A minibinder against chorismate mutase

The target is a chorismate mutase from Hyphomicrobiales: MVEPVAPDTLPALRREIDAVDAGLIDLLSKRFDIVQRVIVVKQRDGLPANIPERVEDVVRAARALAGEAGLPQDLVETLWRSMISWTIDYEDSHLARSS

The starting design is a helical minibinder of 87 residues: SAAEDDRAFILALLAVFSLKAVEEGDTSPELRRYLRSLKPHVERGLERAERRLAAGEDSPSDRRWRERRIRRYREALRLYEDYEAAQ

Computed backbone of the complex, before any changes:
């Protein structure tokens, strides 16, 4: 099978970035579906949205994956903390509404 | 593997963006060659996604996610049909 070789032009690189970004959104939607299930479990078990020890575990794991992938670990930590912070606020609003 | 499935899906999205660029007037031979090279990956990606859906092992949320991917693969192949008919 012939491996694809993209044109080496700025418009082609922009299309590659756009495709990767759409793929990232696709995976984030899957992550968001899991967050909905997490809310149900937290409601059932009386758990808070923010579990600081777990947050640090998630960030540590993300940094390790970044290192293996050759990504700057500080970048990945920044992205994950921002996403986790938003997710905690989202969970808080839904746990308060349902409990 | 999950990595192979993710790669195939990204190639399908790239095919969609590239085919739309052709519709908008990009006719470079390099882009046409690239599009020919992408199509087998899109076809195999769809085949794998359809097999995984048919296996019935997905959670409800994973099923919805996989169905969204299949729609994107099919969009890519529909655009290939239009492109190839216009050649």
């Amino acid at each position: 099978m012939v491996e694809p070789v993209a044109p080496d032009t700025l418009p082609a690189l922009r299309r590659e970035i756009d495709a990767v970004d759409a793929g990232l959104i696709d995976l984030l939607s899957k992550r968001f579906d899991i967050v909905q299930r997490v809310i149900v479990v937290k409601q059932r078990d009386g758990l808070p949205a923010n579990i600081p020890e777990r947050v640090e575990d998630v960030v540590r794991a993300a940094r390790a994956l970044a290192g293996e992938a050759g990504l700057p670990q500080d970048l990945v930590e920044t992205l994950w903390r921002s996403m986790i912070s938003w997710t905690i606020d989202y969970e808080d609003s839904h746990l308060a509404r349902s409990s | 593997s999950a990595a192979e499935d993710d790669r195939a899906f990204i190639l399908a999205l790239l095919a969609v963006f590239s085919l739309k660029a052709v519709e908008e007037g990009d006719t470079s031979p390099e882009l046409r060659r690239y599009l020919r090279s992408l199509k087998p990956h899109v076809e195999r990606g769809l085949e794998r996604a359809e097999r995984r859906l048919a296996a019935g092992e997905d959670s409800p949320s994973d099923r919805r996610w996989r169905e969204r991917r299949i729609r994107r693969y099919r969009e890519a192949l529909r655009l290939y049909e239009d492109y190839e008919a216009a050649q």

The site combines the target's proline-rich N-terminal loop, M1 to P7, with a helical face running from P11 to D33, where small nonpolar side chains lie among charged ones. Binder helix 1 lies along the middle of this face, helix 2 covers the loop, and helix 3 meets the charged far end. All structures and binding effects here are model predictions, not experimental findings. Each trial mutates the template, the best binder so far.

In the first trial, the binder bearing R64->K and R69->F is predicted to engage the target far less tightly than the template does. Both positions are in helix 3. R64 has no stable contact, but R69 forms a salt bridge with target D26, which phenylalanine cannot replace. The variant has no reliable docked structure, so its contacts are unknown.

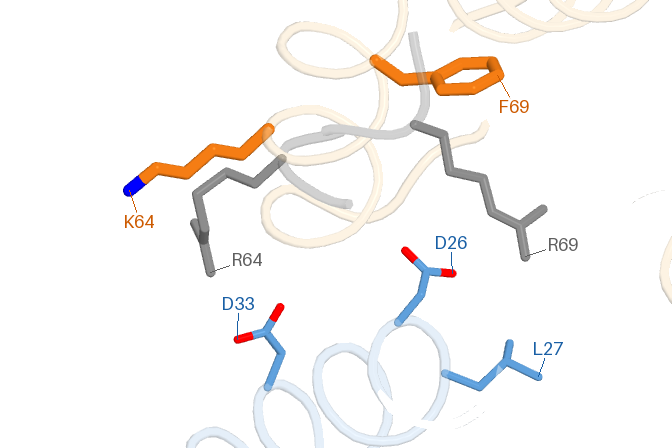
R69->F and R64->K on the template's pose near target D26, L27 and D33, with old side chains gray, new ones orange and target residues blue. Only one of the repeated predictions is pictured each time, with dashes for its possible hydrogen bonds; the text goes by what most predictions agree on, which may be fewer bonds.

The predicted outcome of E30->Q, S61->E and R68->T is a large loss of binding. In the template, E30 of helix 2 rests on target P7. In helix 3, S61 lies against target D33, while R68 pairs with that aspartate and hydrogen-bonds to target S29. Removing a positive charge and adding a negative one beside D33 may be why no convincing complex emerges.

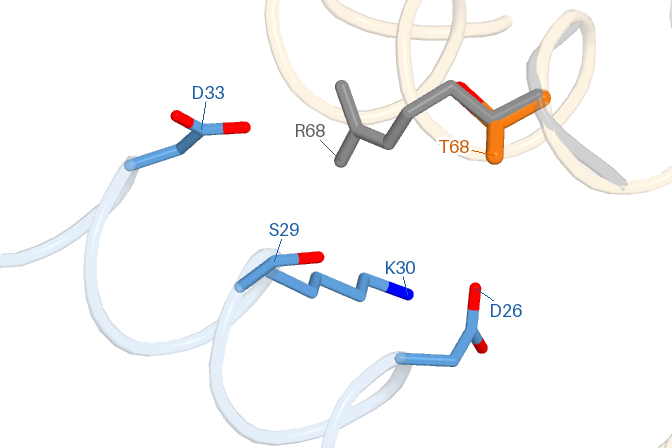
R68->T on the template's pose, with target S29 and D33.

Y34->W with R69->Q gives a much worse predicted binder, with no dependable pose. Y34, in helix 2, lies along the target loop from P4 to P7, where tryptophan would need more room. Glutamine at 69 can donate hydrogen bonds but has no charge to offer target D26. Either change could be responsible.

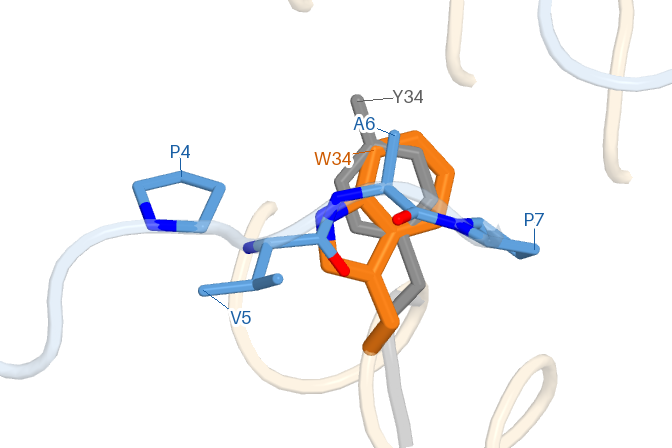
Y34->W on the template's pose, beside target P4 to P7.

Once F17->P, Y34->E and W65->L are introduced, the binder becomes far weaker in the prediction. An aromatic ring disappears from each helix. F17 had covered target R15, D18 and A19, Y34 the loop, and W65 target K30, while also hydrogen-bonding to target D26. Proline may additionally distort helix 1, and the variant finds no settled placement.

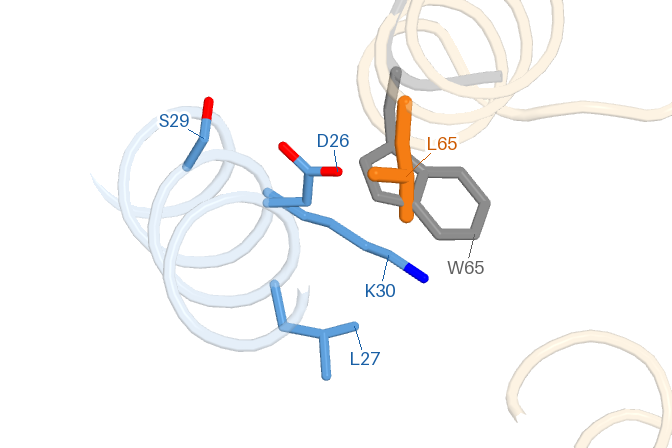
W65->L near target D26 and K30.

The binder bearing S18->P, L31->E and R68->Y is expected to hold the target much less tightly than the template does. S18 in helix 1 only grazes target R15, and L31 in helix 2 only grazes target P7 and R15. The failure to dock convincingly may instead reflect a proline within a helix, a charge replacing leucine, or the loss of R68's salt bridge to target D33.

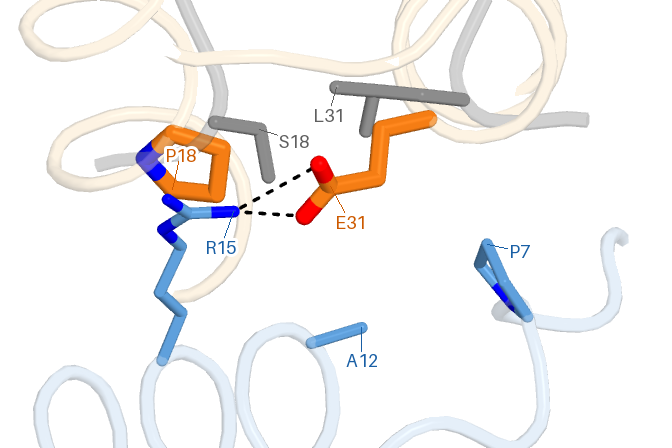
L31->E and S18->P near target P7, A12 and R15.

The computed outcome of E30->W and H41->Y is a steep drop in binding, leaving the pose uncertain. These helix 2 residues flank the target loop, E30 against P7 and H41 against M1 and P4. Aromatic rings often stack well on proline, but both replacements are larger, and there may be too little space.

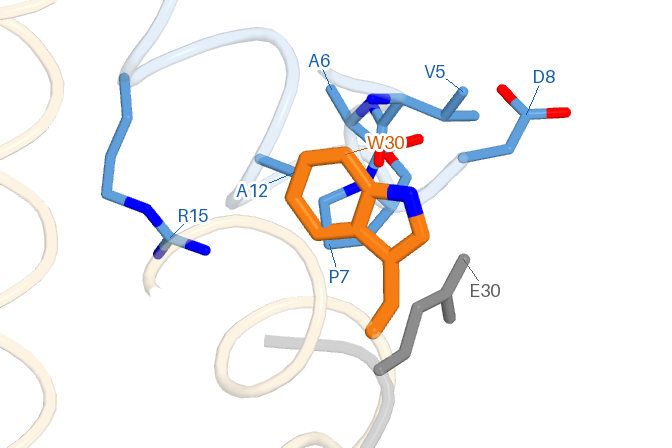
E30->W on the template's pose, near target A6, P7 and D8.

Y34->L with L46->F gives essentially no change in predicted binding. Leucine keeps the contacts with target P4 and A6 but gives up V5 and P7, while binder L11 settles against target P4. Position 46, farther along helix 2, stays clear of the target. A smaller nonpolar side chain evidently can serve at 34 in this setting, but the template is retained.

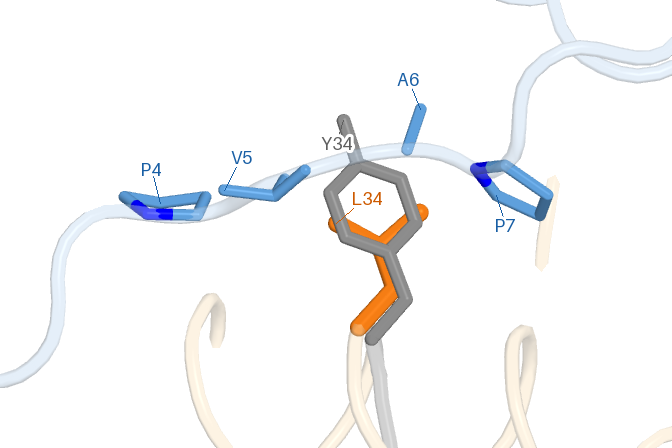
Y34->L beside target P4 to P7.

Once F17->L, Y34->F and R69->L are introduced, the modelled binder becomes much weaker and has no trustworthy pose. The first two mutations keep nonpolar surface against target A19 and the loop, respectively. The third leaves target D26 without its arginine partner, making it the likeliest cause, though it is not tested alone.

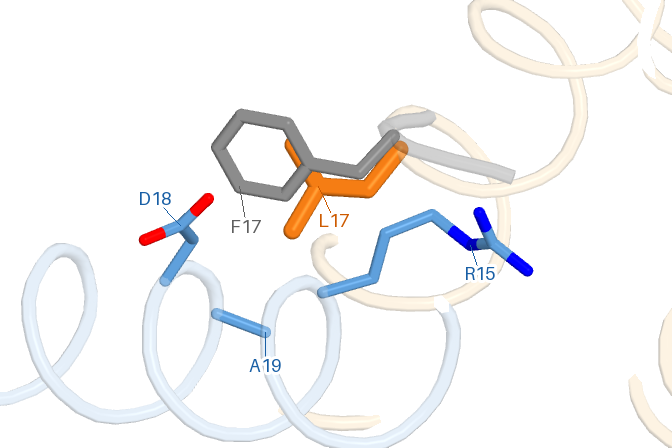
F17->L on the template's pose, with target R15, D18 and A19.

The binder bearing Y34->W, H41->Y and R69->Y is predicted to engage the target far more loosely than the template does. Two larger rings must fit around target P4, and tyrosine cannot reproduce the ion pair with target D26. With no clear complex, crowding and lost charge cannot be told apart.

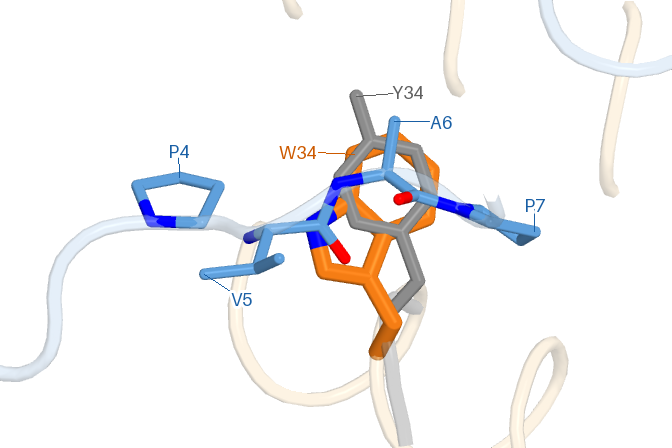
Y34->W on the template's pose, along target P4 to P7.

The expected outcome of F9->H, L31->M and Y34->R is a major loss of binding, without a credible pose. F9 in helix 1 lies against target D26, and L31 is marginal to the interface. Arginine at 34 brings a charge to a nonpolar stretch of target loop, which plausibly suits it less than tyrosine or leucine.

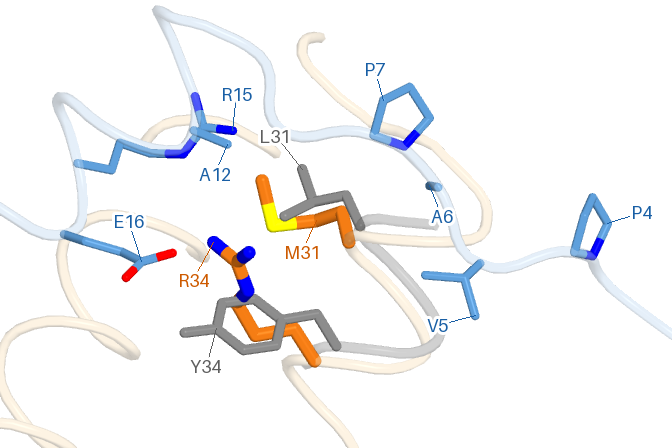
Y34->R and L31->M near target P4 to P7, R15 and E16.

L11->R with S18->H, both in helix 1, gives a much better predicted binder. Where serine scarcely reached target R15, histidine packs against target A12 and R15 and hydrogen-bonds to R15 and E16. Its ring offers both a flat surface and nitrogens that can donate or accept hydrogen bonds. R11 only brushes target E3 and P4, so H18 seems the larger contributor, although the two are not separated.

The neighbors adjust as well. Binder Y34 gains packing and a hydrogen bond with target E16, and L31 closes on target P7. Binder R7 loses its salt bridge to target E3, and L14 and F17 leave target R15. This variant becomes the template.

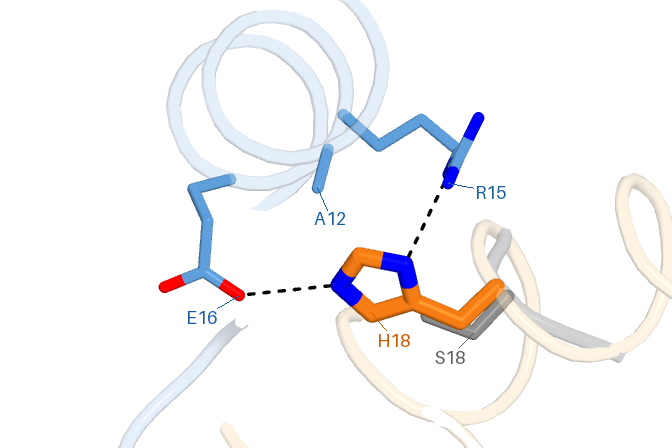
S18->H with target A12, R15 and E16.

Once S37->W, W65->Y and R69->H are introduced, predicted binding becomes far weaker and the placement unreliable. S37 in helix 2 sits against target P4, where tryptophan may not fit. The other mutations alter both helix 3 residues that bond to target D26, and histidine is shorter than arginine and mostly uncharged.

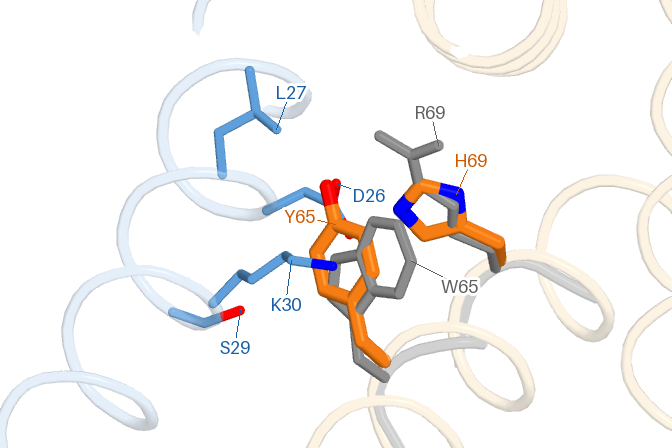
W65->Y and R69->H on the template's pose, near target D26 and K30.

The binder bearing F17->N and K20->R is predicted to engage the target about as tightly as the template does. Phenylalanine's packing on target D18 and A19 gives way to asparagine's contact with target R15, including a hydrogen bond to its backbone. This looks like an even trade, since neither residue at 20 makes lasting contact. The template is unchanged.

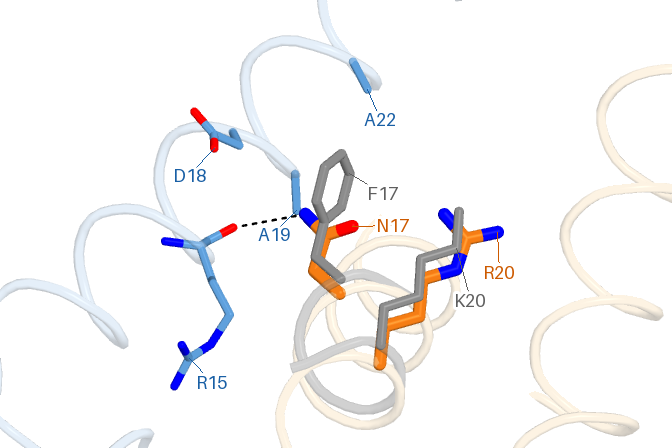
F17->N and K20->R near target R15, D18 and A19.

The modelled outcome of D6->M, F9->L and F17->M, all in helix 1, is a large loss of binding. D6 had lightly touched target L27, F9 had rested on target D26, and F17 on target D18 and A19. No firm pose results, and these contacts do not readily explain so large an effect.

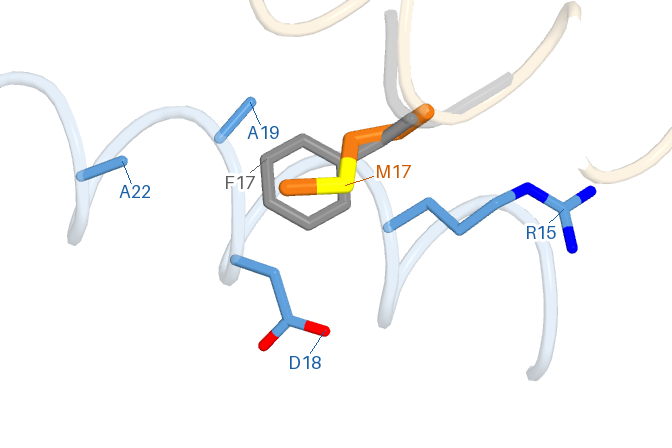
F17->M near target D18 and A19.

F17->V with Y34->F gives a far worse predicted binder that does not dock reliably. Phenylalanine at 34 lacks the hydroxyl that can now bond to target E16. Valine at 17 favors helices poorly and offers neither phenylalanine's broad surface nor asparagine's hydrogen bond. Both changes may contribute.

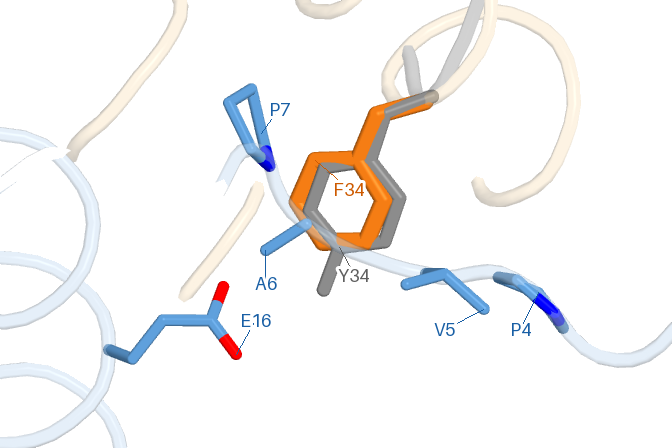
Y34->F on the template's pose, with target P4 to P7 and E16.

Once E30->Y and R69->H are introduced, the binder is expected to become much weaker, with its position unresolved. Tyrosine adds a bulky ring beside target P7, and histidine probably cannot sustain the salt bridge to target D26. Each resembles a change in earlier variants that fared poorly.

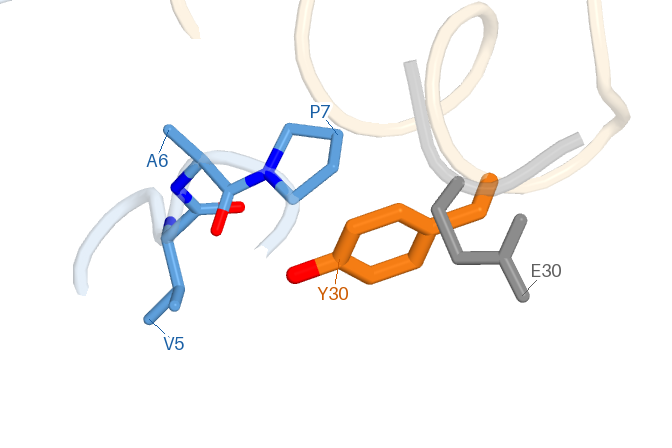
E30->Y on the template's pose, near target V5, A6 and P7.

The binder bearing R11->T, L14->P and L31->F is computed to bind far less tightly than the template does. R11 is peripheral, but L14 lies on target E16 and A19, and L31 on target P7. Proline interrupts backbone hydrogen bonding in the middle of helix 1, which could account for the lack of a well-defined complex.

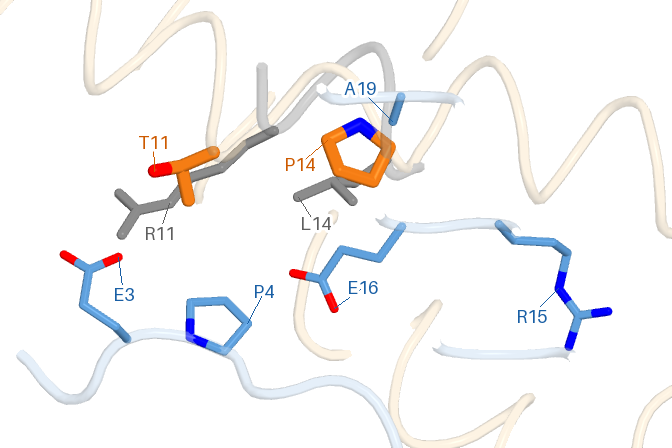
L14->P and R11->T near target E3, P4, E16 and A19.

The predicted outcome of F17->Y, R68->A and R69->F is a severe loss of binding, with no assured pose. Tyrosine adds only a hydroxyl near target D18 and A19. Helix 3, however, gives up both R68's hydrogen bond to target S29 and R69's salt bridge to target D26, which seems the greater cost.

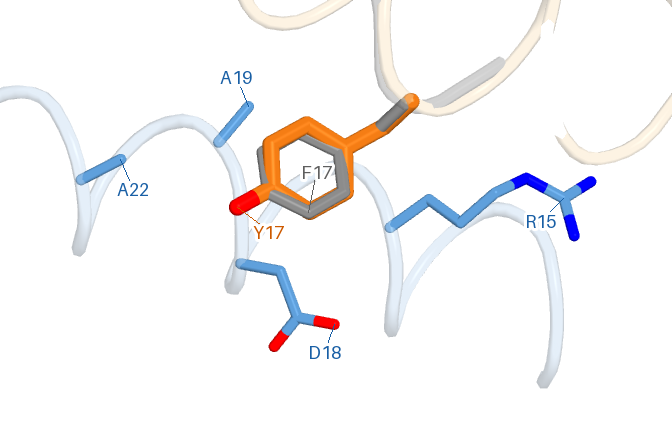
F17->Y near target D18 and A19.

L14->Q with F17->N and E75->Q gives a better predicted binder. Glutamine at 14 preserves leucine's packing on target E16 and A19 and adds a hydrogen bond to E16. N17 again lies against target R15 and bonds to its backbone, while position 75 in helix 3 remains out of contact. Elsewhere, binder R11 forms a salt bridge with target E3 and packs on P4, and binder D6 settles on target L27. Because F17->N made little difference alongside K20->R, Q14 is a plausible source of the gain, though it is not isolated. All three mutations are kept.

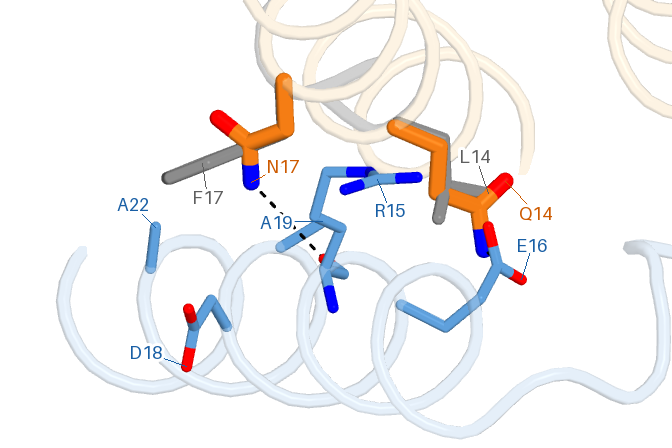
F17->N and L14->Q with target R15, E16 and A19.

This last variant is the best overall. It carries L11->R, L14->Q, F17->N, S18->H and E75->Q, has a confidently modelled interface, and is predicted to bind far better than the starting design: SAAEDDRAFIRALQAVNHLKAVEEGDTSPELRRYLRSLKPHVERGLERAERRLAAGEDSPSDRRWRERRIRRYRQALRLYEDYEAAQ

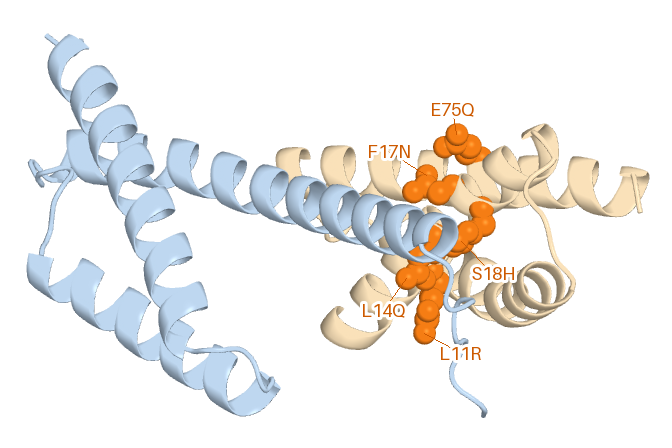
The final complex, with the target pale blue, the binder pale orange and the side chains that differ from the start as orange spheres.

The predictions favor a binder that meets target R15 and E16 with side chains able both to pack and to hydrogen-bond: Q14, N17, H18 and Y34. Nonpolar I10 and L13 cover the small target residues from A19 to G23. Along the target's proline-rich loop, binder L31, Y34, L38 and H41 supply packing, and R11 pairs with target E3. At the far end, the favored designs keep W65 and R69 on target D26 and R68 on target S29.

The predictions disfavor replacing these helix 3 residues, putting proline within helix 1, and adding bulky rings at binder positions 30, 34, 37 or 41. Each of those changes came with other mutations, so the warnings rest on recurring patterns rather than isolated effects.